# Designing a minibinder for a Pseudomonas NlpC/P60 protein

How does a small helical protein grip a surface where greasy side chains sit among charged ones? It must cover the nonpolar groups while leaving nearby charges either paired or in water. That is the problem facing this 63-residue minibinder, whose target is an NlpC/P60 domain-containing protein from Pseudomonas. All structures and binding outcomes here are computed, not measured.

Target sequence: MKGIADYLSAPYRDGARGPLAFDCYGLVNAVRHEVFGLPLMPSLGGVGRSKLRENTKAYREISAGLEECPPEPGAIASALIGEFLDHVGVVVYLDGQLKVLDTNPGGPRIRTVRDFESRYQRVVYYR

Starting binder: MKKLSKEERKILRNIYEKLKQIFLKYARDYVDGDEDSEDDEEMEKFLQEILREMRKIKRLLNQ

The two are predicted to dock like this:
């Protein structure tokens, strides 16, 4: 079973689903499945002309099947601007605190829930 | 390091709100219009740059 540290060493690559590299959605999906034992979510083939369009449409479809929740380990942290998806991360428990693990072109990061929320317009969590 | 003044915060909130309105206008047409055009690459880049600037401002305002 992979630990959280393994994901912090994987570089960002657009469209990547692991194990060597991830994009934001790929990381969330992999951590939920491999660390939390949750079912894999659809890949939806995020390779296209538009990440914002593809990711927002996937978000609408996937979130319709999930339940909004407070931040808890395994939850998807969805950063929104209006009805459009800006970014995603996954909630983990580390060092006695709830944190969000995510990745961007600068590479993977882990921040407290409070710090993560400070960077985006609005964050909604799903189980 | 240096705390933002009340006036600087007001300016940043105004810029943030303007960027948000620009983003929402173009994102709606781009995402919900579903036109498959050669302009999509430029629009994606434009919208992503707006999001990046908004995130920078949000962090400054929440320090």

Each design is built on the current lead, the best so far, and compared with it. Substituted residues always belong to the binder, and the residues they contact belong to the target.

## Design 1

Q: Binder Phe23 rests against target Leu52, Ile81 and Phe84, and Leu47 against Leu52. Would F23M with L47K help or hurt?

A: Hurt badly, by prediction. No reliable complex emerges. Losing a ring and placing charge beside Leu52 may both disrupt nonpolar packing.

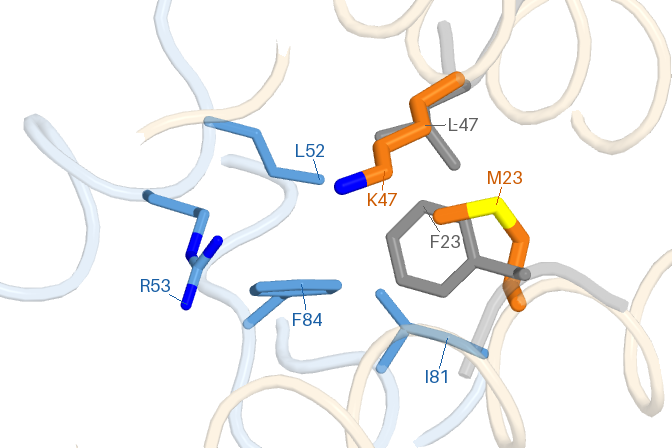
F23M and L47K near target Leu52, Ile81 and Phe84, with old side chains gray, new ones orange and target residues blue. In every panel, a dashed line is a polar contact in that particular model; a bond that most other predictions lack is treated as absent in the text.

## Design 2

Q: Ala27 touches target Phe84, and Arg28 forms a salt bridge with Glu83. Do A27G and R28T improve affinity?

A: No, predicted affinity drops. Both new residues only graze Phe84, and the bridge disappears. Glycine may leave a gap and loosen the first helix.

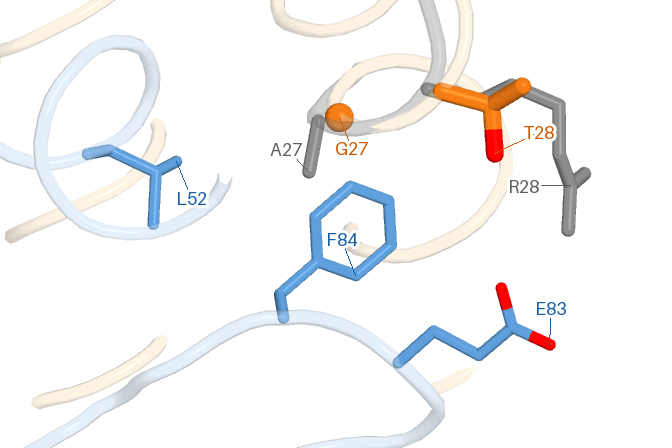
A27G and R28T beside target Glu83 and Phe84.

## Design 3

Q: Leu24 contacts target Ile81 and Phe84, Met54 contacts Ile81, and Glu44 lies along Ser50 to Leu52, hydrogen-bonding to the backbone. How does L24W, E44D, M54L stack up?

A: Behind the current lead in predicted binding. Trp24 adds contact with Gly82, but Asp44 loses the Lys51 backbone bond and Leu54 scarcely reaches Ile81. Shorter reach may outweigh the larger ring.

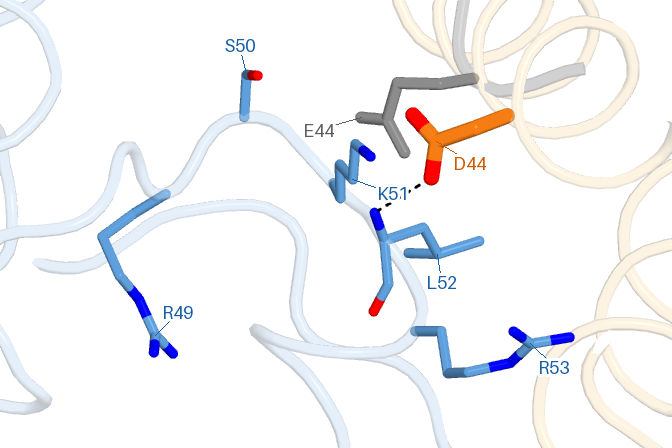
E44D beside target Ser50, Lys51 and Leu52.

## Design 4

Q: Arg28 pairs with target Glu83. Arg55 pairs with Asp86 and touches Tyr120. Tyr30 hydrogen-bonds to Ser50 and lies against Leu52 and Arg53. Are R28E, Y30F and R55E worth making?

A: Probably not; predicted binding falls steeply, with no dependable pose. Both glutamates would face acidic partners, so repulsion is plausible.

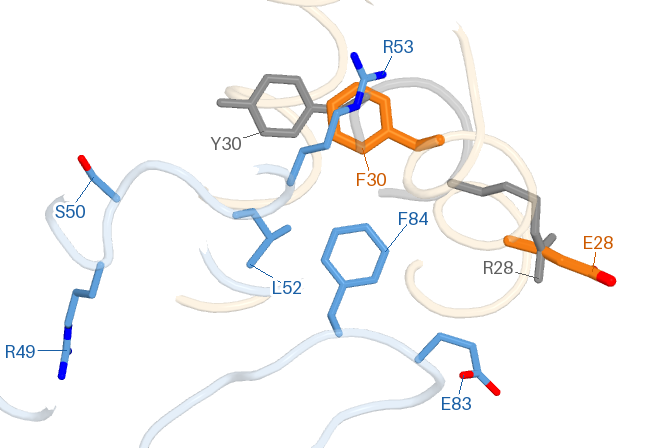
Y30F and R28E near target Ser50, Arg53 and Glu83.

## Design 5

Q: Phe23 and Leu24 cover target Ile81 and Phe84, while Val31 nestles among Leu52, Arg53, Thr56 and Phe84. Do F23L, L24Q and V31L weaken the interaction?

A: Yes, severely, in the prediction. The binder finds no convincing placement. Changing shape and polarity together probably spoils the hydrophobic fit.

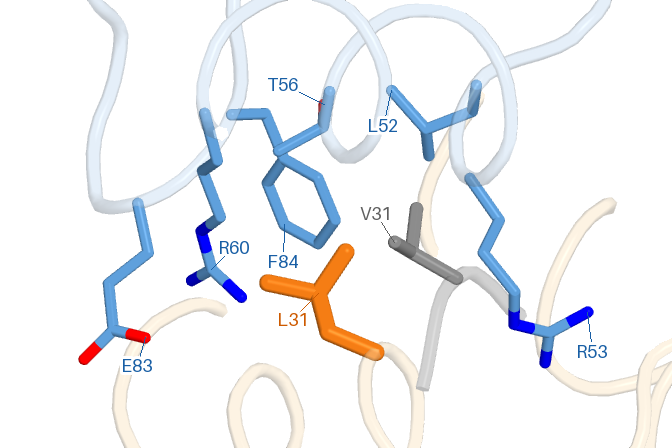
V31L among target Leu52, Arg53, Thr56 and Phe84.

## Design 6

Q: Phe23 spans target Leu52, Ile81 and Phe84, and Asp40 pairs with Arg53. Would F23Q with D40E help or hurt?

A: Hurt, with a large predicted loss and no trustworthy structure. D40E preserves charge, so the likelier cause is a polar amide on a greasy patch.

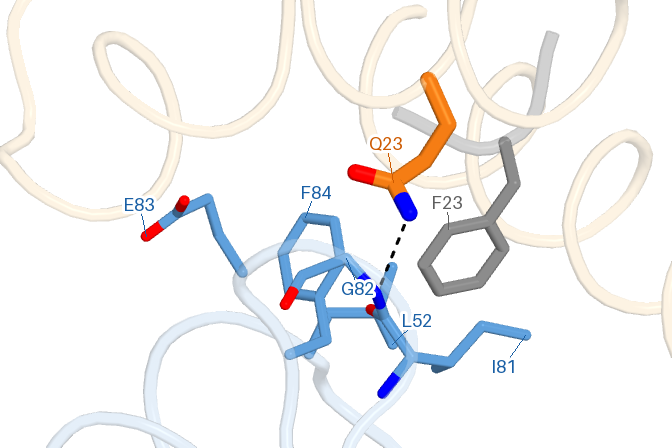
F23Q facing target Leu52, Ile81 and Phe84.

## Design 7

Q: Lys20 brushes target Ile81 and Gln121, while Phe23 and Val31 both contact Leu52 and Phe84. Do K20H, F23Q and V31Q improve affinity?

A: No, predicted affinity plunges, and the pose is unresolved. Burying glutamines probably costs hydration that nonpolar neighbors cannot repay.

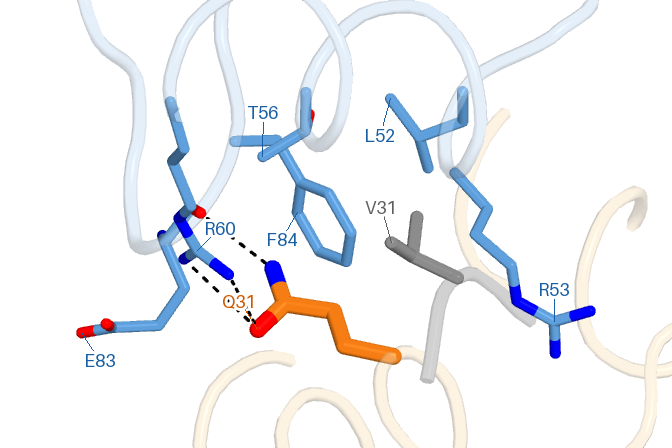
V31Q near target Leu52, Thr56 and Phe84.

## Design 8

Q: Asp32 pairs with target Arg60 but sits near acidic Glu83. Tyr26 and Glu42 make no lasting contact. How does Y26E, D32E, E42D compare?

A: Roughly level in predicted binding, so the current lead stays. Glu32 keeps the bridge and avoids Glu83, though binder Val31 loses Thr56. The other substitutions remain off the interface, which may explain their tolerance.

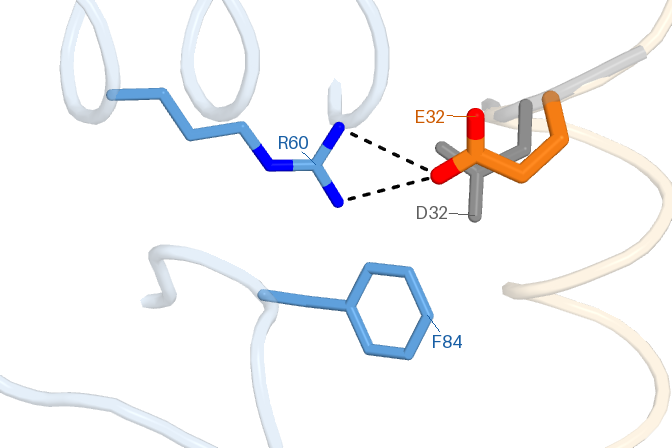
D32E near target Arg60 and Phe84.

## Design 9

Q: Asp32 bridges to target Arg60, and Gln48 skims Leu52. Is D32E with Q48I worthwhile?

A: Probably not; binding is predicted to fall, and the pose is uncertain. D32E was tolerated in design 8, casting suspicion on Q48I, but the contacts offer no explanation.

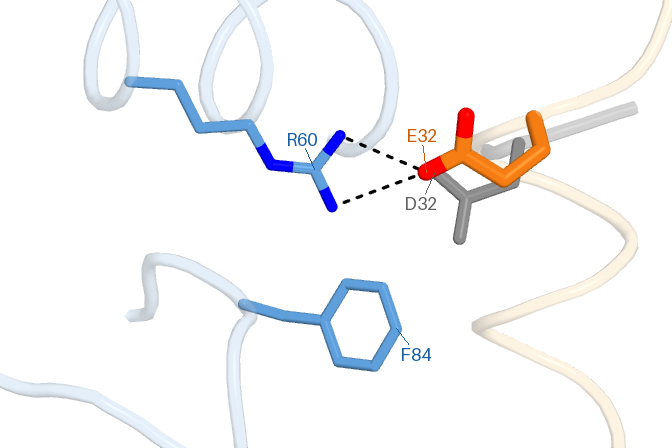
D32E with target Arg60 and Phe84.

## Design 10

Q: Asp40 pairs with target Arg53, Gln48 skims Leu52, and Lys58 leans on Arg119. Do D40S, Q48T and K58Q weaken the interaction?

A: No, predicted binding is essentially unaffected, and the current lead stands. Ser40 gives up the bridge and Thr48 loses contact. New hydrogen bonds, from Gln58 to the Arg119 backbone and binder Lys20 to Gln121, may compensate.

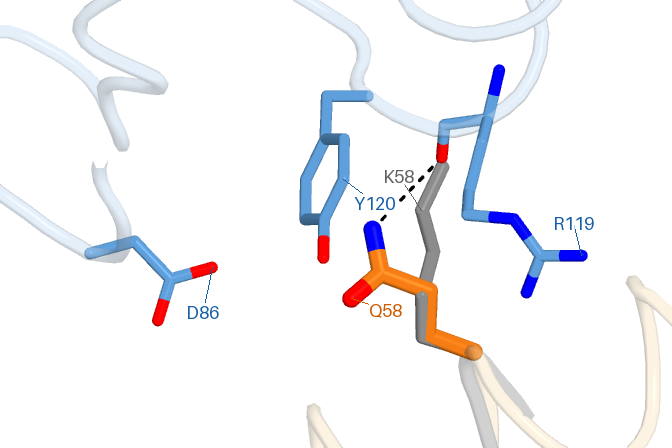
K58Q near target Arg119 and Tyr120, with the old binder overlaid on the new pose.

## Design 11

Q: Asp34 grazes target Arg53, Leu51 touches Ile81 and Asp86, and Met54 touches Ile81. Would D34T, L51R and M54Y help or hurt?

A: Neither, really, by prediction, so none is kept. Thr34 stays marginal, Arg51 trades Ile81 for a bridge to Asp86, and Tyr54 also reaches Gln121. Binder Tyr30 and Glu44 lose hydrogen bonds, perhaps canceling the gains.

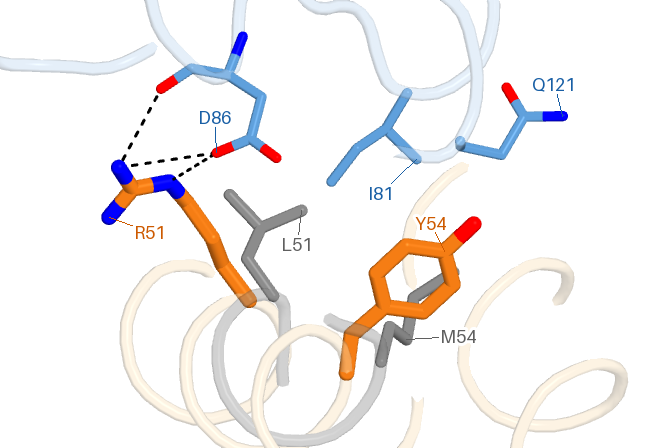
L51R and M54Y near target Ile81, Asp86 and Gln121.

## Design 12

Q: Asp32 pairs with target Arg60, Leu47 touches Leu52, and Arg59 sits near the like-charged Arg119. Do D32N, L47M and R59F improve affinity?

A: No, predicted affinity is steady, leaving the current lead in place. Met47 still touches Leu52, and Phe59 lies against Arg119. Relieving that repulsion may offset the bridge lost with Asn32.

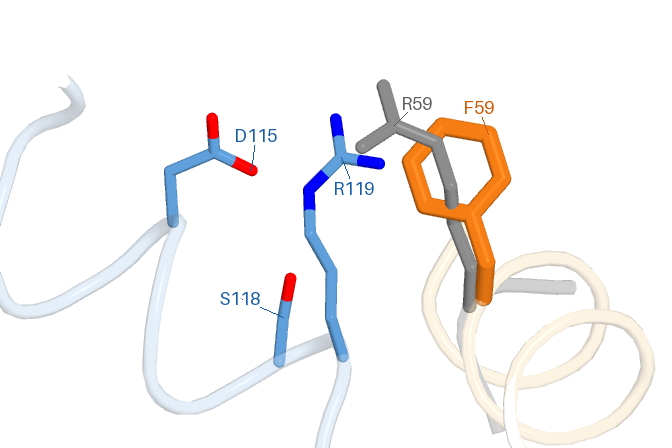
R59F beside target Ser118 and Arg119.

## Design 13

Q: Tyr30 hydrogen-bonds to target Ser50 and shares Leu52 and Arg53 with Val31, which also touches Thr56 and Phe84. How does Y30F, V31A stack up?

A: Behind, in predicted binding. Phe30 retains only Arg53, Ala31 only Phe84, and binder Asp32 loses its bridge. Alanine probably underfills the space valine occupies.

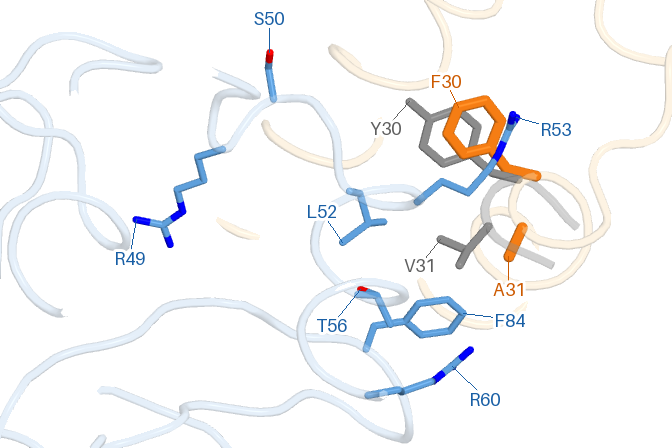
V31A and Y30F near target Leu52, Arg53, Thr56 and Phe84.

## Design 14

Q: Tyr16 brushes target Gln121, while Tyr30 and Glu44 hydrogen-bond to the stretch from Ser50 to Arg53. Are Y16V, Y30H and E44Y worth trying?

A: Probably not; a steep fall in binding is predicted, without a credible pose. A bulky tyrosine may be unable to replace glutamate's backbone bonds.

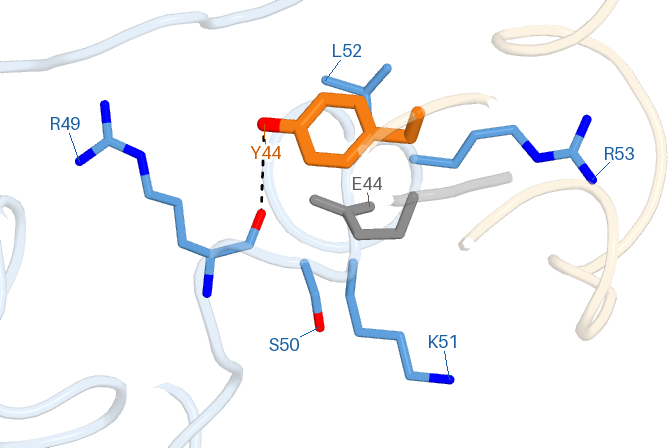
E44Y beside target Ser50, Lys51 and Leu52.

## Design 15

Q: Ala27 sits against target Phe84, and Arg28 pairs with Glu83. Do A27S and R28K weaken the interaction?

A: Yes, predicted binding weakens, and the placement becomes doubtful. Lysine preserves charge, so serine's hydroxyl against an aromatic face may be the problem.

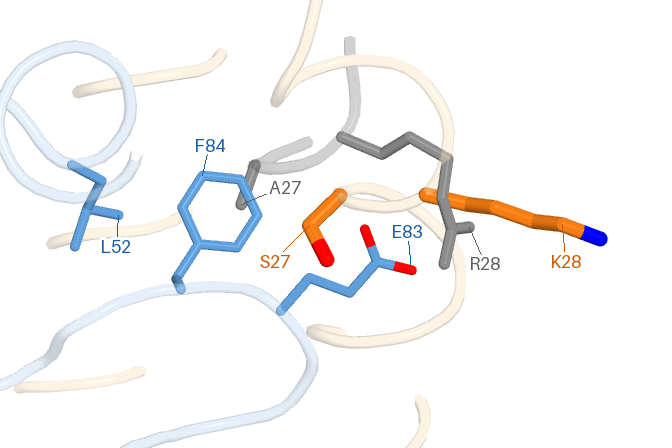
A27S and R28K near target Glu83 and Phe84.

## Design 16

Q: Tyr30 contacts target Ser50, Leu52 and Arg53, and Asn62 hydrogen-bonds to the Ser118 backbone. Would Y30Q with N62L help or hurt?

A: Neither, in the prediction, so the current lead remains. Gln30 preserves the hydrogen bonds to Ser50 and Arg53 but leaves Leu52, while Leu62 rests on Ser118. Position 30 apparently can do without a ring.

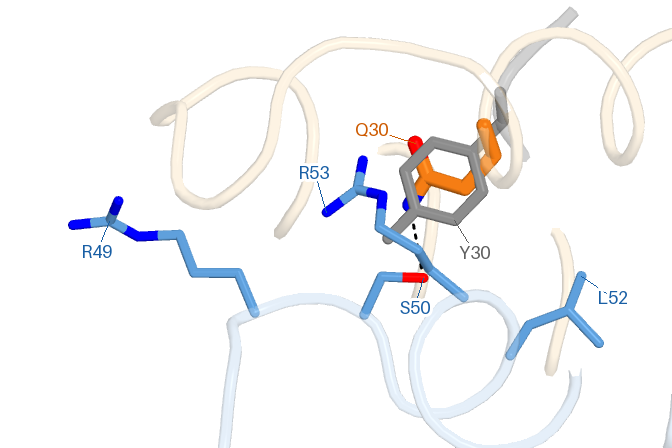
Y30Q near target Ser50, Leu52 and Arg53.

## Design 17

Q: Arg28 bridges to target Glu83, while Arg55 bridges to Asp86 and touches Tyr120. Do R28H and R55H improve affinity?

A: Yes, predicted affinity improves, and this becomes the current lead. His28 grazes Phe84, while His55 hydrogen-bonds to Asp86 and retains Tyr120. Both bridges go, but binder Arg59 no longer crowds Arg119. Less positive charge may suit this arginine-rich surface, though neither substitution is tested alone.

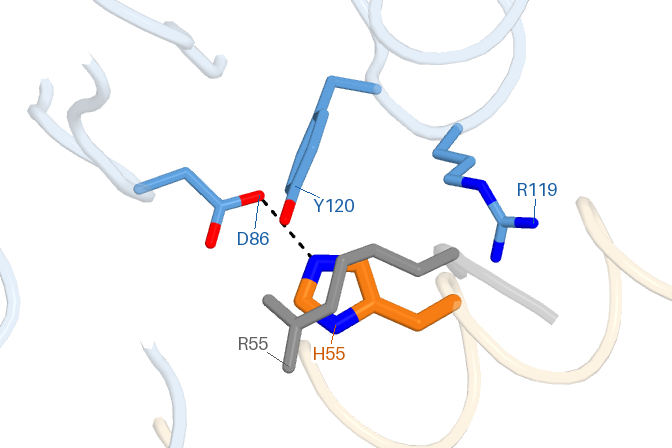
R55H near target Asp86, Arg119 and Tyr120.

## Design 18

Q: Arg9 and Gly33 make no lasting target contact, and Leu51 touches Ile81 and Asp86. How does R9K, G33S, L51I compare with the current lead?

A: Ahead in predicted binding, so all are carried forward. Lys9 stays clear, Ser33 brushes Arg53 and Lys57, and Ile51 touches Ile81 alone. Binder Asp36 gains a bridge to Arg53 and Tyr16 settles against Gln121, though Tyr30 and Glu44 each lose a hydrogen bond. A repositioned loop and less grease beside Asp86 may both contribute.

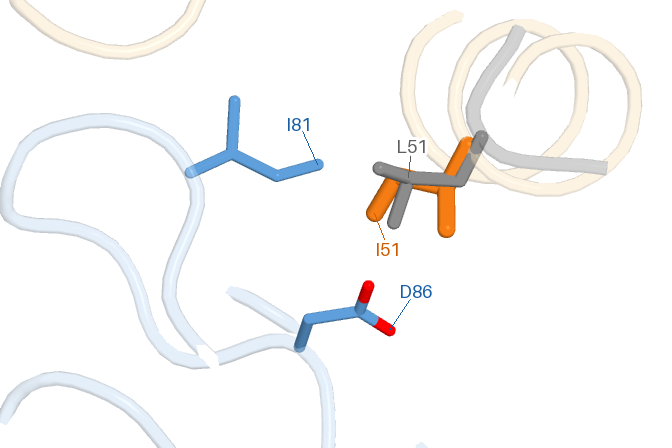
L51I near target Ile81 and Asp86.

## The resulting binder

Design 18 is best overall, carrying R9K, R28H, G33S, L51I and R55H. Its predicted binding is far better than the starting binder's, and its interface is modelled with confidence.

Final binder: MKKLSKEEKKILRNIYEKLKQIFLKYAHDYVDSDEDSEDDEEMEKFLQEIIREMHKIKRLLNQ

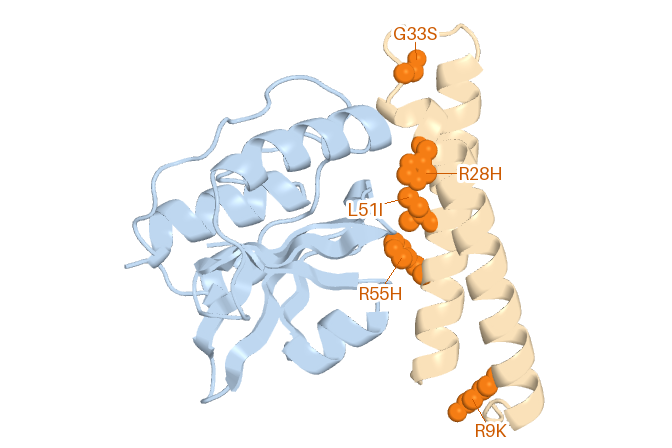
The final complex, with the target pale blue, the binder pale orange and side chains that differ from the start as orange spheres.

## What this target wants

The predictions favor nonpolar cover over target Leu52, Ile81 and Phe84. Binder Phe23, Leu24, Ala27 and Val31 supply it from the first helix, and Leu47, Ile51 and Met54 from the second. Every design changing position 23, 24, 27 or 31 loses predicted affinity, though always alongside other substitutions.

Around that patch, the models favor glutamate at binder position 44 for the target's Leu52 backbone, and histidines at 28 and 55 beside Phe84 and Asp86. Binder Asp32, Asp36 and Asp40 complement target Arg60 and Arg53, although individual salt bridges appear negotiable.

The predictions argue against polar or ill-fitting side chains in the hydrophobic patch, shortening or enlarging binder Glu44, and placing acids opposite target Glu83 and Asp86.